The target is the flavodoxin domain-containing protein from Eggerthia catenaformis.

Target sequence: MNIAVVCSSKNKLTLQLADELARYGKTHVIEINEYDFNQKTDLLILGFSSLPQEKKIIKSFISKLSRAHVSNFALFSTYHMNDRRMQDIISYAIKKDLPLMREQCCCKLPLFSKKLPDDIKQLSRCYIDDMITICEHYY

Starting minibinder: MKPKVYKGKNGILIVETEEESKLEGPIEFNEKSTKNLSPLEAYLKYREKQKKFYEKNKEELKKLWKKRKQ

Folding the sequences together gives this model.
């Protein structure tokens, strides 16, 4: 199974979370502008934060995706105050008729922490493991 | 038809289509049952319900997902 973990964010904690997912998916984080739209991806996980400059980049990326090269699409995001970005991106992915999985991961980060909490790391590991299991055994 | 979006304390948002809402044993988010749990603990509890849902509905989910890939 081809797994791609793509991240639009330069936020350190969001990148660390993306790296955690990629490591457990036995891959590496792909910067969003470097994703190869010509290759087939069995599970594409798009990671982002709530930073304003990411909004346009995320929507542009999603607009280039299709069922022809992505079999399963999942979202993971971070936020400090509210999860509005994730809800907006879910709506956009549905509008584009992408093969969005049932479960999306949306992590609240502490306002003043410089480190990912260990329980968020463990949650993310469980999430990617479950997404792989769903794709391999139930889809 | 617009899918419903459910949000739990565990940090998972569930996107549920109308066809999936008709399946046996839909996933529930009960805020009272997760009130005193950490996000990780809430996720692990959800995970057990998730496994049961996918296993009960394995064949129907495969059919629905095949249609979406086409």
């Amino acid at each position: 199974m081809n797994i791609a973990v793509v991240c639009s964010s330069k936020n350190k904690l969001t990148l660390q979370l993306a790296d955690e997912l990629a490591r457990y998916g036995k891959t590496h984080v792909i910067e969003i502008n470097e994703y190869d739209f010509n290759q087939k991806t069995d599970l594409l996980i798009l990671g982002f934060s709530s930073l304003p400059q990411e909004k346009k980049i995320i929507k542009s990326f999603i607009s280039k995706l299709s069922r022809a090269h992505v079999s399963n699409f999942a979202l993971f995001s971070t936020y400090h105050m509210n999860d509005r970005r994730m809800q907006d991106i879910i709506s956009y992915a549905i509008k584009k008729d992408l093969p969005l999985m049932r479960e999306q991961c949306c992590c609240k980060l502490p306002l003043f922490s410089k480190k990912l909490p260990d329980d968020i790391k463990q949650l993310s590991r469980c999430y990617i493991d479950d997404m792989i299991t769903i794709c391999e055994h139930y889809y | 038809m617009k899918p419903k979006v459910y949000k739990g304390k565990n940090g998972i948002l569930i996107v549920e289509t109308e066809e999936e809402s008709k399946l046996e044993g839909p996933i529930e988010f009960n805020e009272k049952s997760t009130k005193n749990l950490s996000p990780l603990e809430a996720y692990l509890k959800y995970r057990e319900k998730q496994k049961k849902f996918y296993e009960k509905n394995k064949e129907e989910l495969k059919k629905l997902w095949k249609k979406r890939k086409q």

All structures and binding outcomes here come from computation, not experiment.

The first candidate changes leucine 44 to phenylalanine and leucine 61 to phenylalanine, leaving the binder no more or less sticky in the prediction. Both leucines only graze the target, whereas Phe44 rests against target Cys126 and Phe61 reaches target Arg102. Binder Tyr46 loses its hydrogen bond to target Glu103, which may offset those gains. The starting design remains the parent.

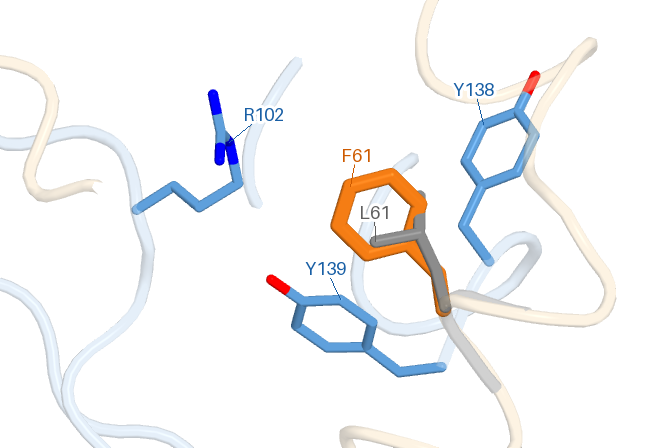
Leucine 61 to phenylalanine, with the old side chain gray, the new one orange, and target Arg102, Tyr138 and Tyr139 blue. Each close-up shows one of several predicted models, with close polar atoms joined by dashes; the text counts only contacts that most of the models share.

Proline 3 to tyrosine with asparagine 10 to glycine is beneficial for predicted binding. On the binder's first strand, Pro3 meets only target Ile94, while Tyr3 spreads across Ile90, Ser91 and Ile94. A broad ring plausibly suits this largely hydrophobic helix surface. Loop position 10 stays marginal to the interface, though its contribution cannot be separated out. Both mutations go into the new parent.

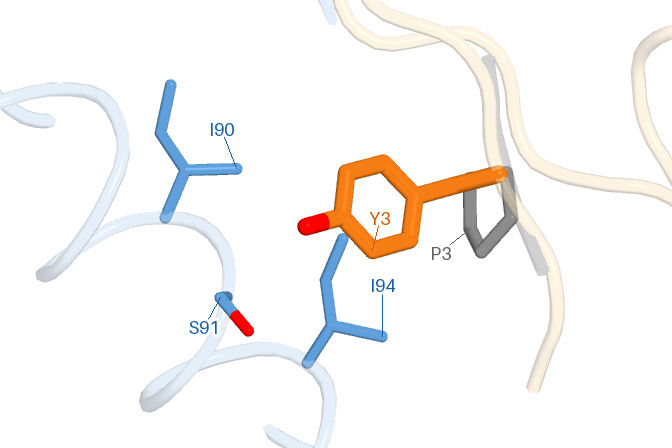
Proline 3 to tyrosine beside target Ile90, Ser91 and Ile94.

Per the model, leucine 13 to alanine with lysine 69 to arginine probably leaves recognition intact. On the second strand, Ala13 gives up leucine's contacts with target Met86 and Cys106 but keeps the backbone hydrogen bond to Gln104, suggesting that strand pairing matters more here than the side chain. Arg69, like the lysine, lies against target Ser71. Neither mutation is kept.

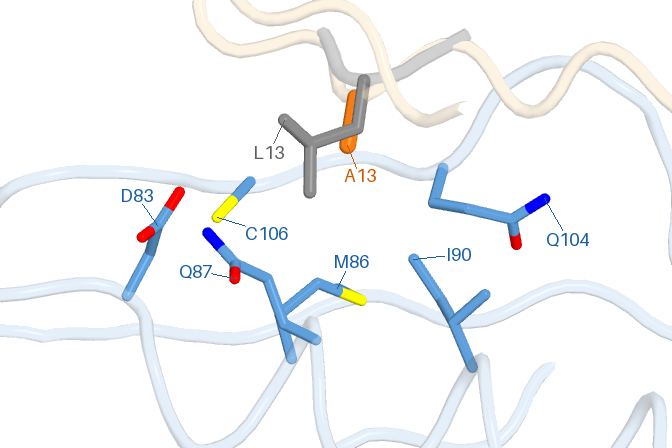
Leucine 13 to alanine near target Met86, Gln104 and Cys106.

The candidate with leucine 13 to asparagine and glutamate 55 to valine is predicted to grip just as tightly as the parent. Asn13 retains the backbone pairing and trades hydrophobic contacts for a hydrogen bond to target Gln87. On the binder's second helix, Val55 loses glutamate's hydrogen bond to target Tyr138, with no apparent net cost. The parent stands.

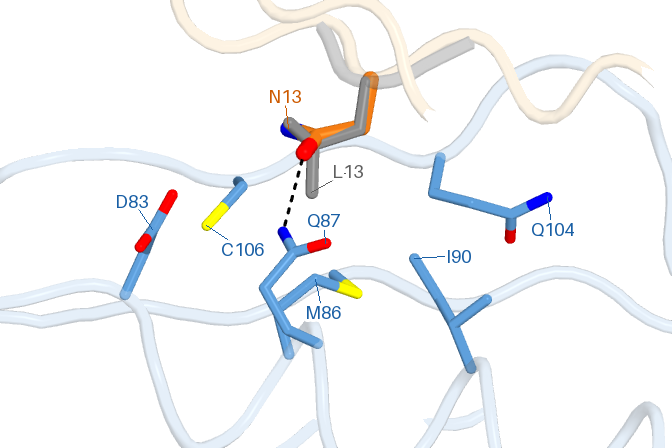
Leucine 13 to asparagine near target Met86, Gln87 and Gln104.

Changing isoleucine 14 to phenylalanine, glutamate 20 to isoleucine and phenylalanine 53 to glutamate renders the modelled binder less sticky. All three positions surround target Arg102. Phe14 adds contact with it, Ile20 loses the salt bridge to it, and Glu53 replaces aromatic packing with a new salt bridge. Arg102 may prefer its original arrangement of ring and acid, but no single mutation can be blamed. All are dropped.

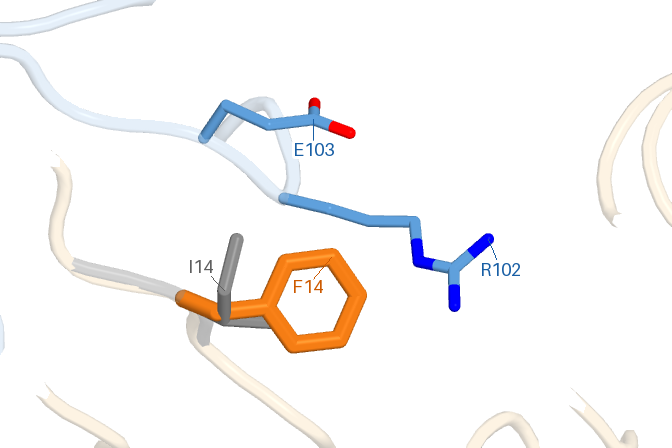
Isoleucine 14 to phenylalanine beside target Arg102 and Glu103.

For computed binding, combining valine 5 to isoleucine, leucine 13 to alanine and lysine 69 to arginine is neutral. Val5 only brushes target Gln87, while the larger Ile5 settles against Gln87 and Ile90. Ala13 again sheds target Met86 and Cys106, and Arg69 eases away from target Ser71, so gains and losses may cancel. The parent is unchanged.

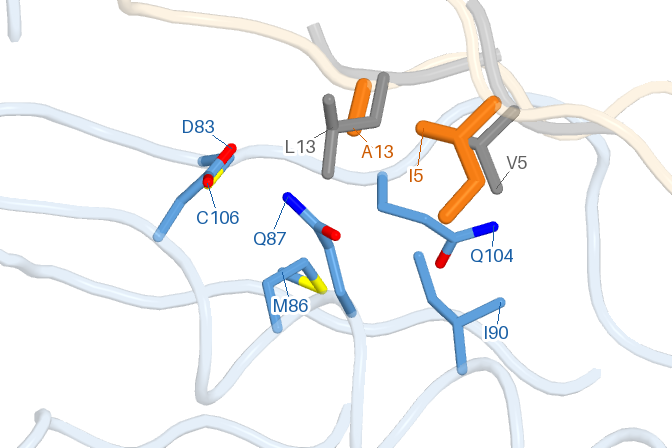
Leucine 13 to alanine and valine 5 to isoleucine near target Met86, Gln87 and Ile90.

Per the model, glycine 11 to serine, phenylalanine 53 to arginine and glutamate 55 to methionine together probably impair recognition severely. Gly11's backbone hydrogen bond to target Cys106 disappears, Ser11 turns to target Tyr79, and binder Ile12 pairs with Cys106 instead, suggesting that the strand has slipped. Arg53 also puts a positive charge beside target Arg102, and Met55 loses the hydrogen bond to target Tyr138. Slippage and repulsion could both contribute, and the candidate is discarded.

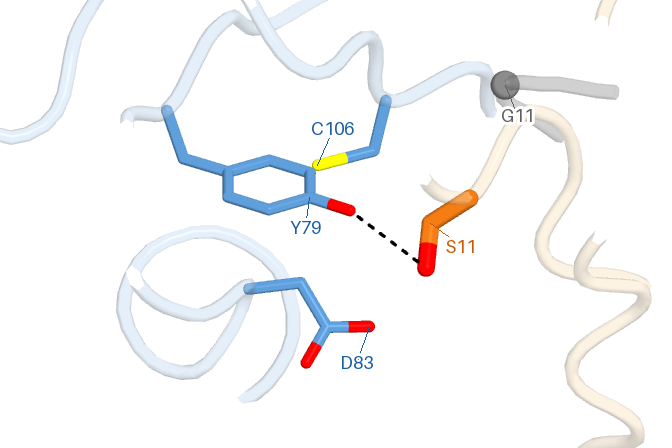
Glycine 11 to serine, with the old binder overlaid on the new pose, near target Tyr79, Asp83 and Cys106.

With leucine 13 to aspartate and lysine 62 to isoleucine, the binder is expected to hold on just as tightly. Asp13 behaves like the earlier asparagine, hydrogen bonding to target Gln87 while its backbone stays paired with Gln104. Ile62 takes over lysine's contact with target Tyr138, which seems not to need a charge. The parent stays.

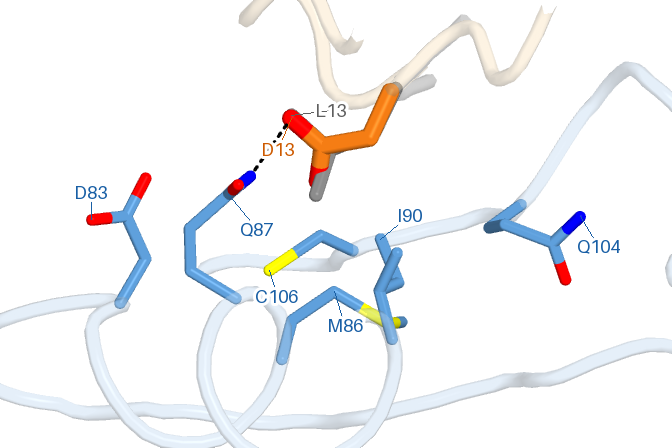
Leucine 13 to aspartate near target Asp83, Gln87 and Gln104.

Lysine 7 to asparagine plus leucine 61 to tryptophan makes no real difference to predicted stickiness. Asn7 forfeits the loop's salt bridge to target Asp83, while Trp61 reaches target Arg102 and Tyr139 from a previously marginal position. Binder Tyr54 also loses target Glu103, so the added bulk may simply exchange one contact for another. Neither mutation carries forward.

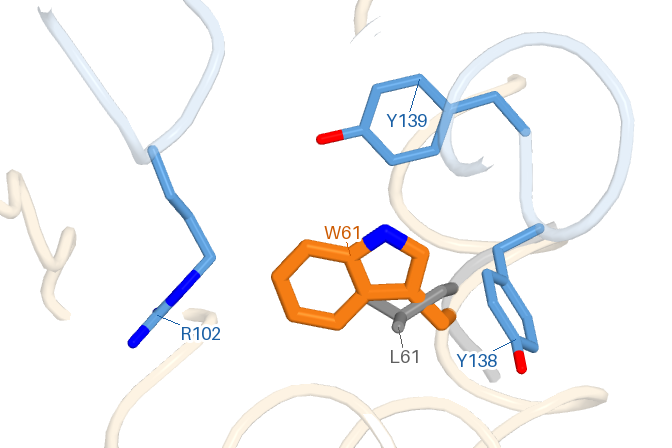
Leucine 61 to tryptophan near target Arg102, Tyr138 and Tyr139.

The combination of lysine 7 to glycine, leucine 40 to valine and tyrosine 54 to phenylalanine is neutral for modelled binding. The salt bridge to target Asp83 goes again, while Val40 preserves leucine's contacts with target Asp119, Gln122 and Leu123. Without a hydroxyl, Phe54 cannot hydrogen bond to target Glu103, but it still meets Ile134, Tyr138 and Tyr139, so the ring may be the useful part. The parent is retained.

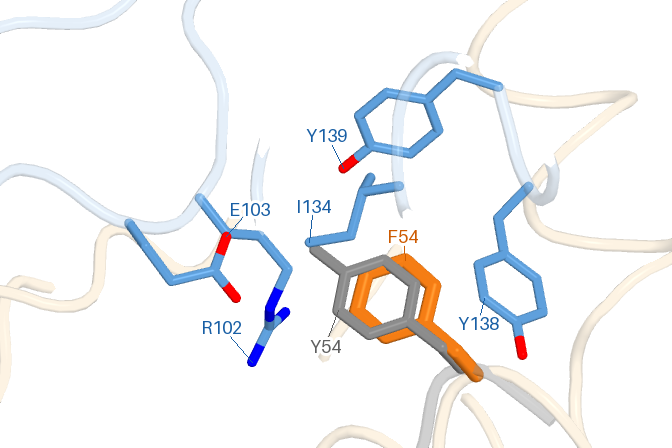
Tyrosine 54 to phenylalanine among target Glu103, Ile134, Tyr138 and Tyr139.

Tyrosine 3 to serine with phenylalanine 53 to tyrosine probably impairs recognition, according to the model. Ser3 keeps target Ile94 but no longer covers Ile90 and Ser91. Tyr53 gains a hydrogen bond to target Arg102, yet binder Glu20 loses its salt bridge to that residue. Either loss could explain the decline, and both mutations are set aside.

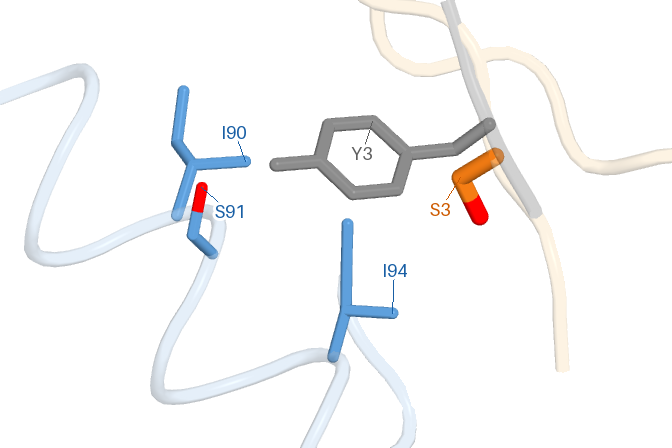
Tyrosine 3 to serine beside target Ile90, Ser91 and Ile94.

The form carrying tyrosine 43 to glutamate and arginine 47 to lysine is computed to grip about as tightly as the parent. Glu43 keeps target Leu123 but loses Cys126, Tyr127 and the hydrogen bond to Asp130. Lys47 preserves the salt bridge to target Asp130 while giving up Asp129 and Cys126. The contacts don't explain why so much loss is tolerated. The parent stands.

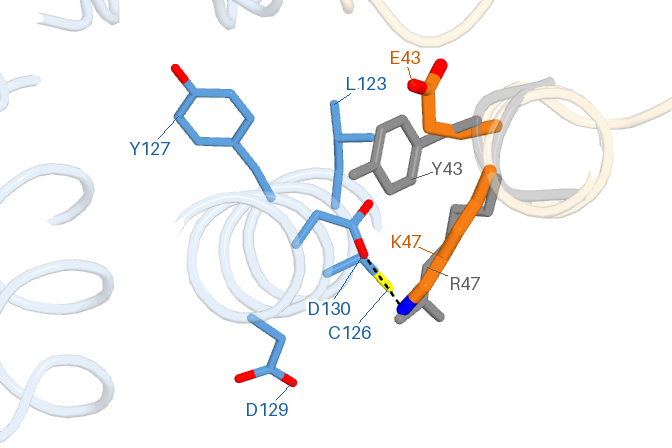
Arginine 47 to lysine and tyrosine 43 to glutamate facing target Leu123, Cys126, Asp129 and Asp130.

Tyrosine 3 to threonine with arginine 47 to tyrosine renders the binder less sticky in the prediction. Thr3 reaches only target Ile94, as serine did. Tyr47 still touches target Asp130 but, being uncharged, cannot replace arginine's salt bridges to Asp129 and Asp130. Reduced coverage and lost charge pairing are both plausible causes. Neither mutation is kept.

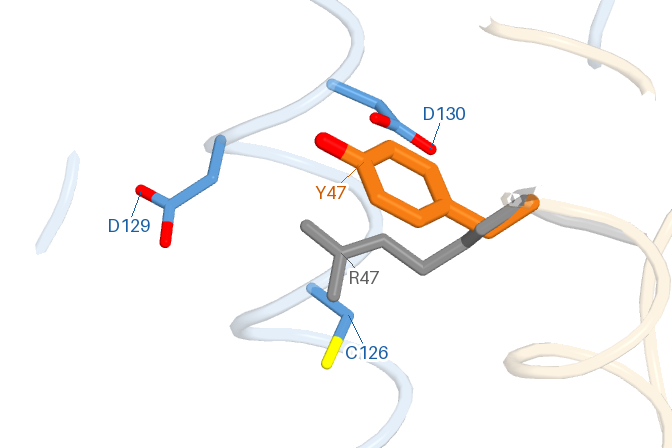
Arginine 47 to tyrosine facing target Cys126, Asp129 and Asp130.

For predicted binding, glycine 11 to alanine with arginine 47 to phenylalanine is detrimental. Ala11 loses the backbone hydrogen bond to target Cys106 and neighbouring strand contacts rearrange, hinting that even a methyl group is unwelcome. Phe47 finds target Glu103, Met131 and Ile134 but sacrifices the salt bridges. The two effects can't be separated, and the parent remains.

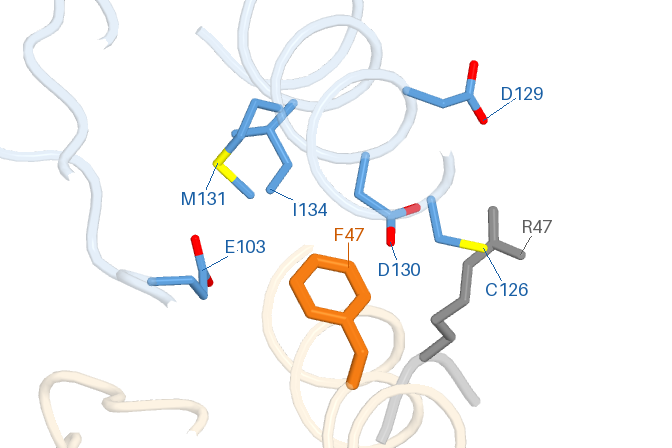
Arginine 47 to phenylalanine near target Asp129, Asp130, Met131 and Ile134.

Per the model, valine 5 to isoleucine, lysine 35 to glutamate and lysine 69 to arginine together probably enhance recognition. Ile5 again fits against target Gln87 and Ile90, Arg69 keeps target Ser71, and binder Pro39 gains target Ile120. Loop position 35 makes no lasting contact in either form. Ile5 and Arg69 were neutral alongside Ala13, so retaining Leu13 or an indirect effect of Glu35 may matter. This candidate becomes the parent.

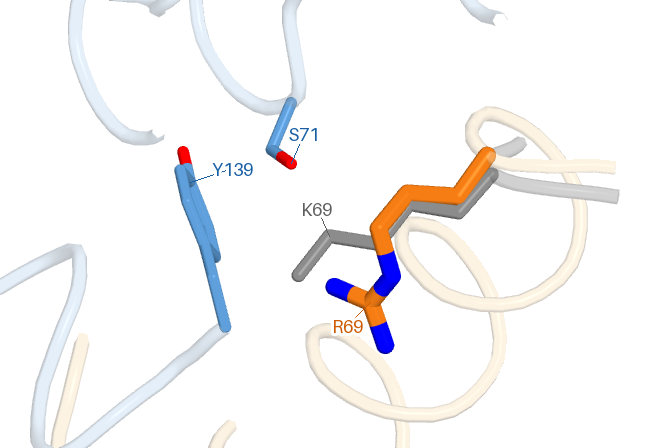
Lysine 69 to arginine near target Ser71 and Tyr139.

With proline 39 to leucine and glutamine 50 to tryptophan, the binder is predicted to grip less tightly. Leu39 meets target Cys107 and Leu123 instead of Ile120, and Trp50 leans on target Glu103 without glutamine's hydrogen bond. Binder Tyr3, Ile12 and Leu13 also lose contacts, so the bulkier helix face may disturb the strands. Both mutations are dropped.

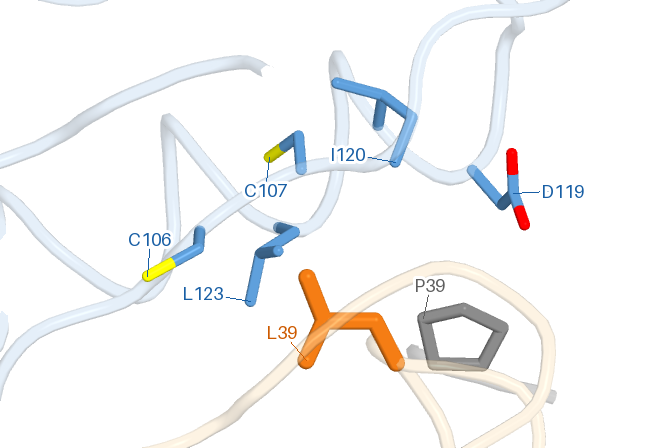
Proline 39 to leucine near target Cys107, Ile120 and Leu123.

Leucine 13 to isoleucine, tryptophan 65 to arginine and arginine 69 to lysine leave the modelled binder no more or less sticky. Ile13 keeps leucine's contacts and adds target Asp83. Arg65 retains the hydrogen bond to target Asn72 and exchanges some of tryptophan's packing for hydrogen bonds to the backbone of Pro99 and Leu100, perhaps an even trade. Lys69 loses target Ser71. None carries forward.

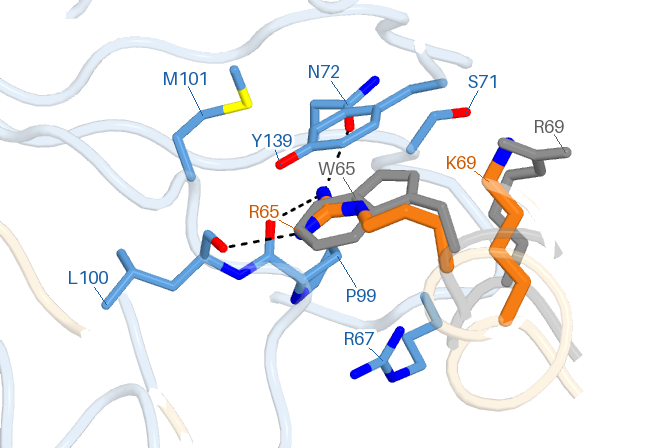
Tryptophan 65 to arginine and arginine 69 to lysine near target Ser71, Asn72, Pro99 and Leu100.

The best design overall carries proline 3 to tyrosine, valine 5 to isoleucine, asparagine 10 to glycine, lysine 35 to glutamate and lysine 69 to arginine. Its interface is confidently modelled, and it is predicted to bind better than the start.

Final sequence: MKYKIYKGKGGILIVETEEESKLEGPIEFNEKSTENLSPLEAYLKYREKQKKFYEKNKEELKKLWKKRRQ

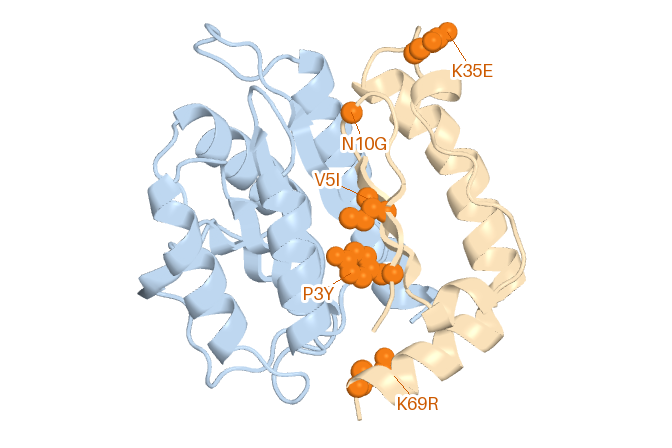
The whole final complex, with the target pale blue, the binder pale orange, and side chains that differ from the start as orange spheres.

Against this target, the predictions favor a binder whose Gly11, Leu13 and Val15 pair backbone to backbone with target Cys106, Gln104 and Arg102. Position 13 accepts small, polar or hydrophobic side chains, whereas both candidates that replace Gly11 rearrange the strand and fare worse. Next to that strand, they favor an aromatic at binder position 3 and possibly isoleucine at 5, covering the target helix from Gln87 to Ile94.

On the binder's helices, the favored pattern is a positive residue at 47 facing target Asp130, Glu20 and Phe53 around target Arg102, Gln50 hydrogen bonding to target Glu103, and a ring at 54 against target Ile134, Tyr138 and Tyr139. Extra bulk at binder positions 44 and 61 brings no evident gain. The predictions argue against a side chain at 11, small residues at 3, aromatics at 47, charges at 53, and enlarging 39 and 50 together. Every candidate combines mutations, so each of these preferences is an inference.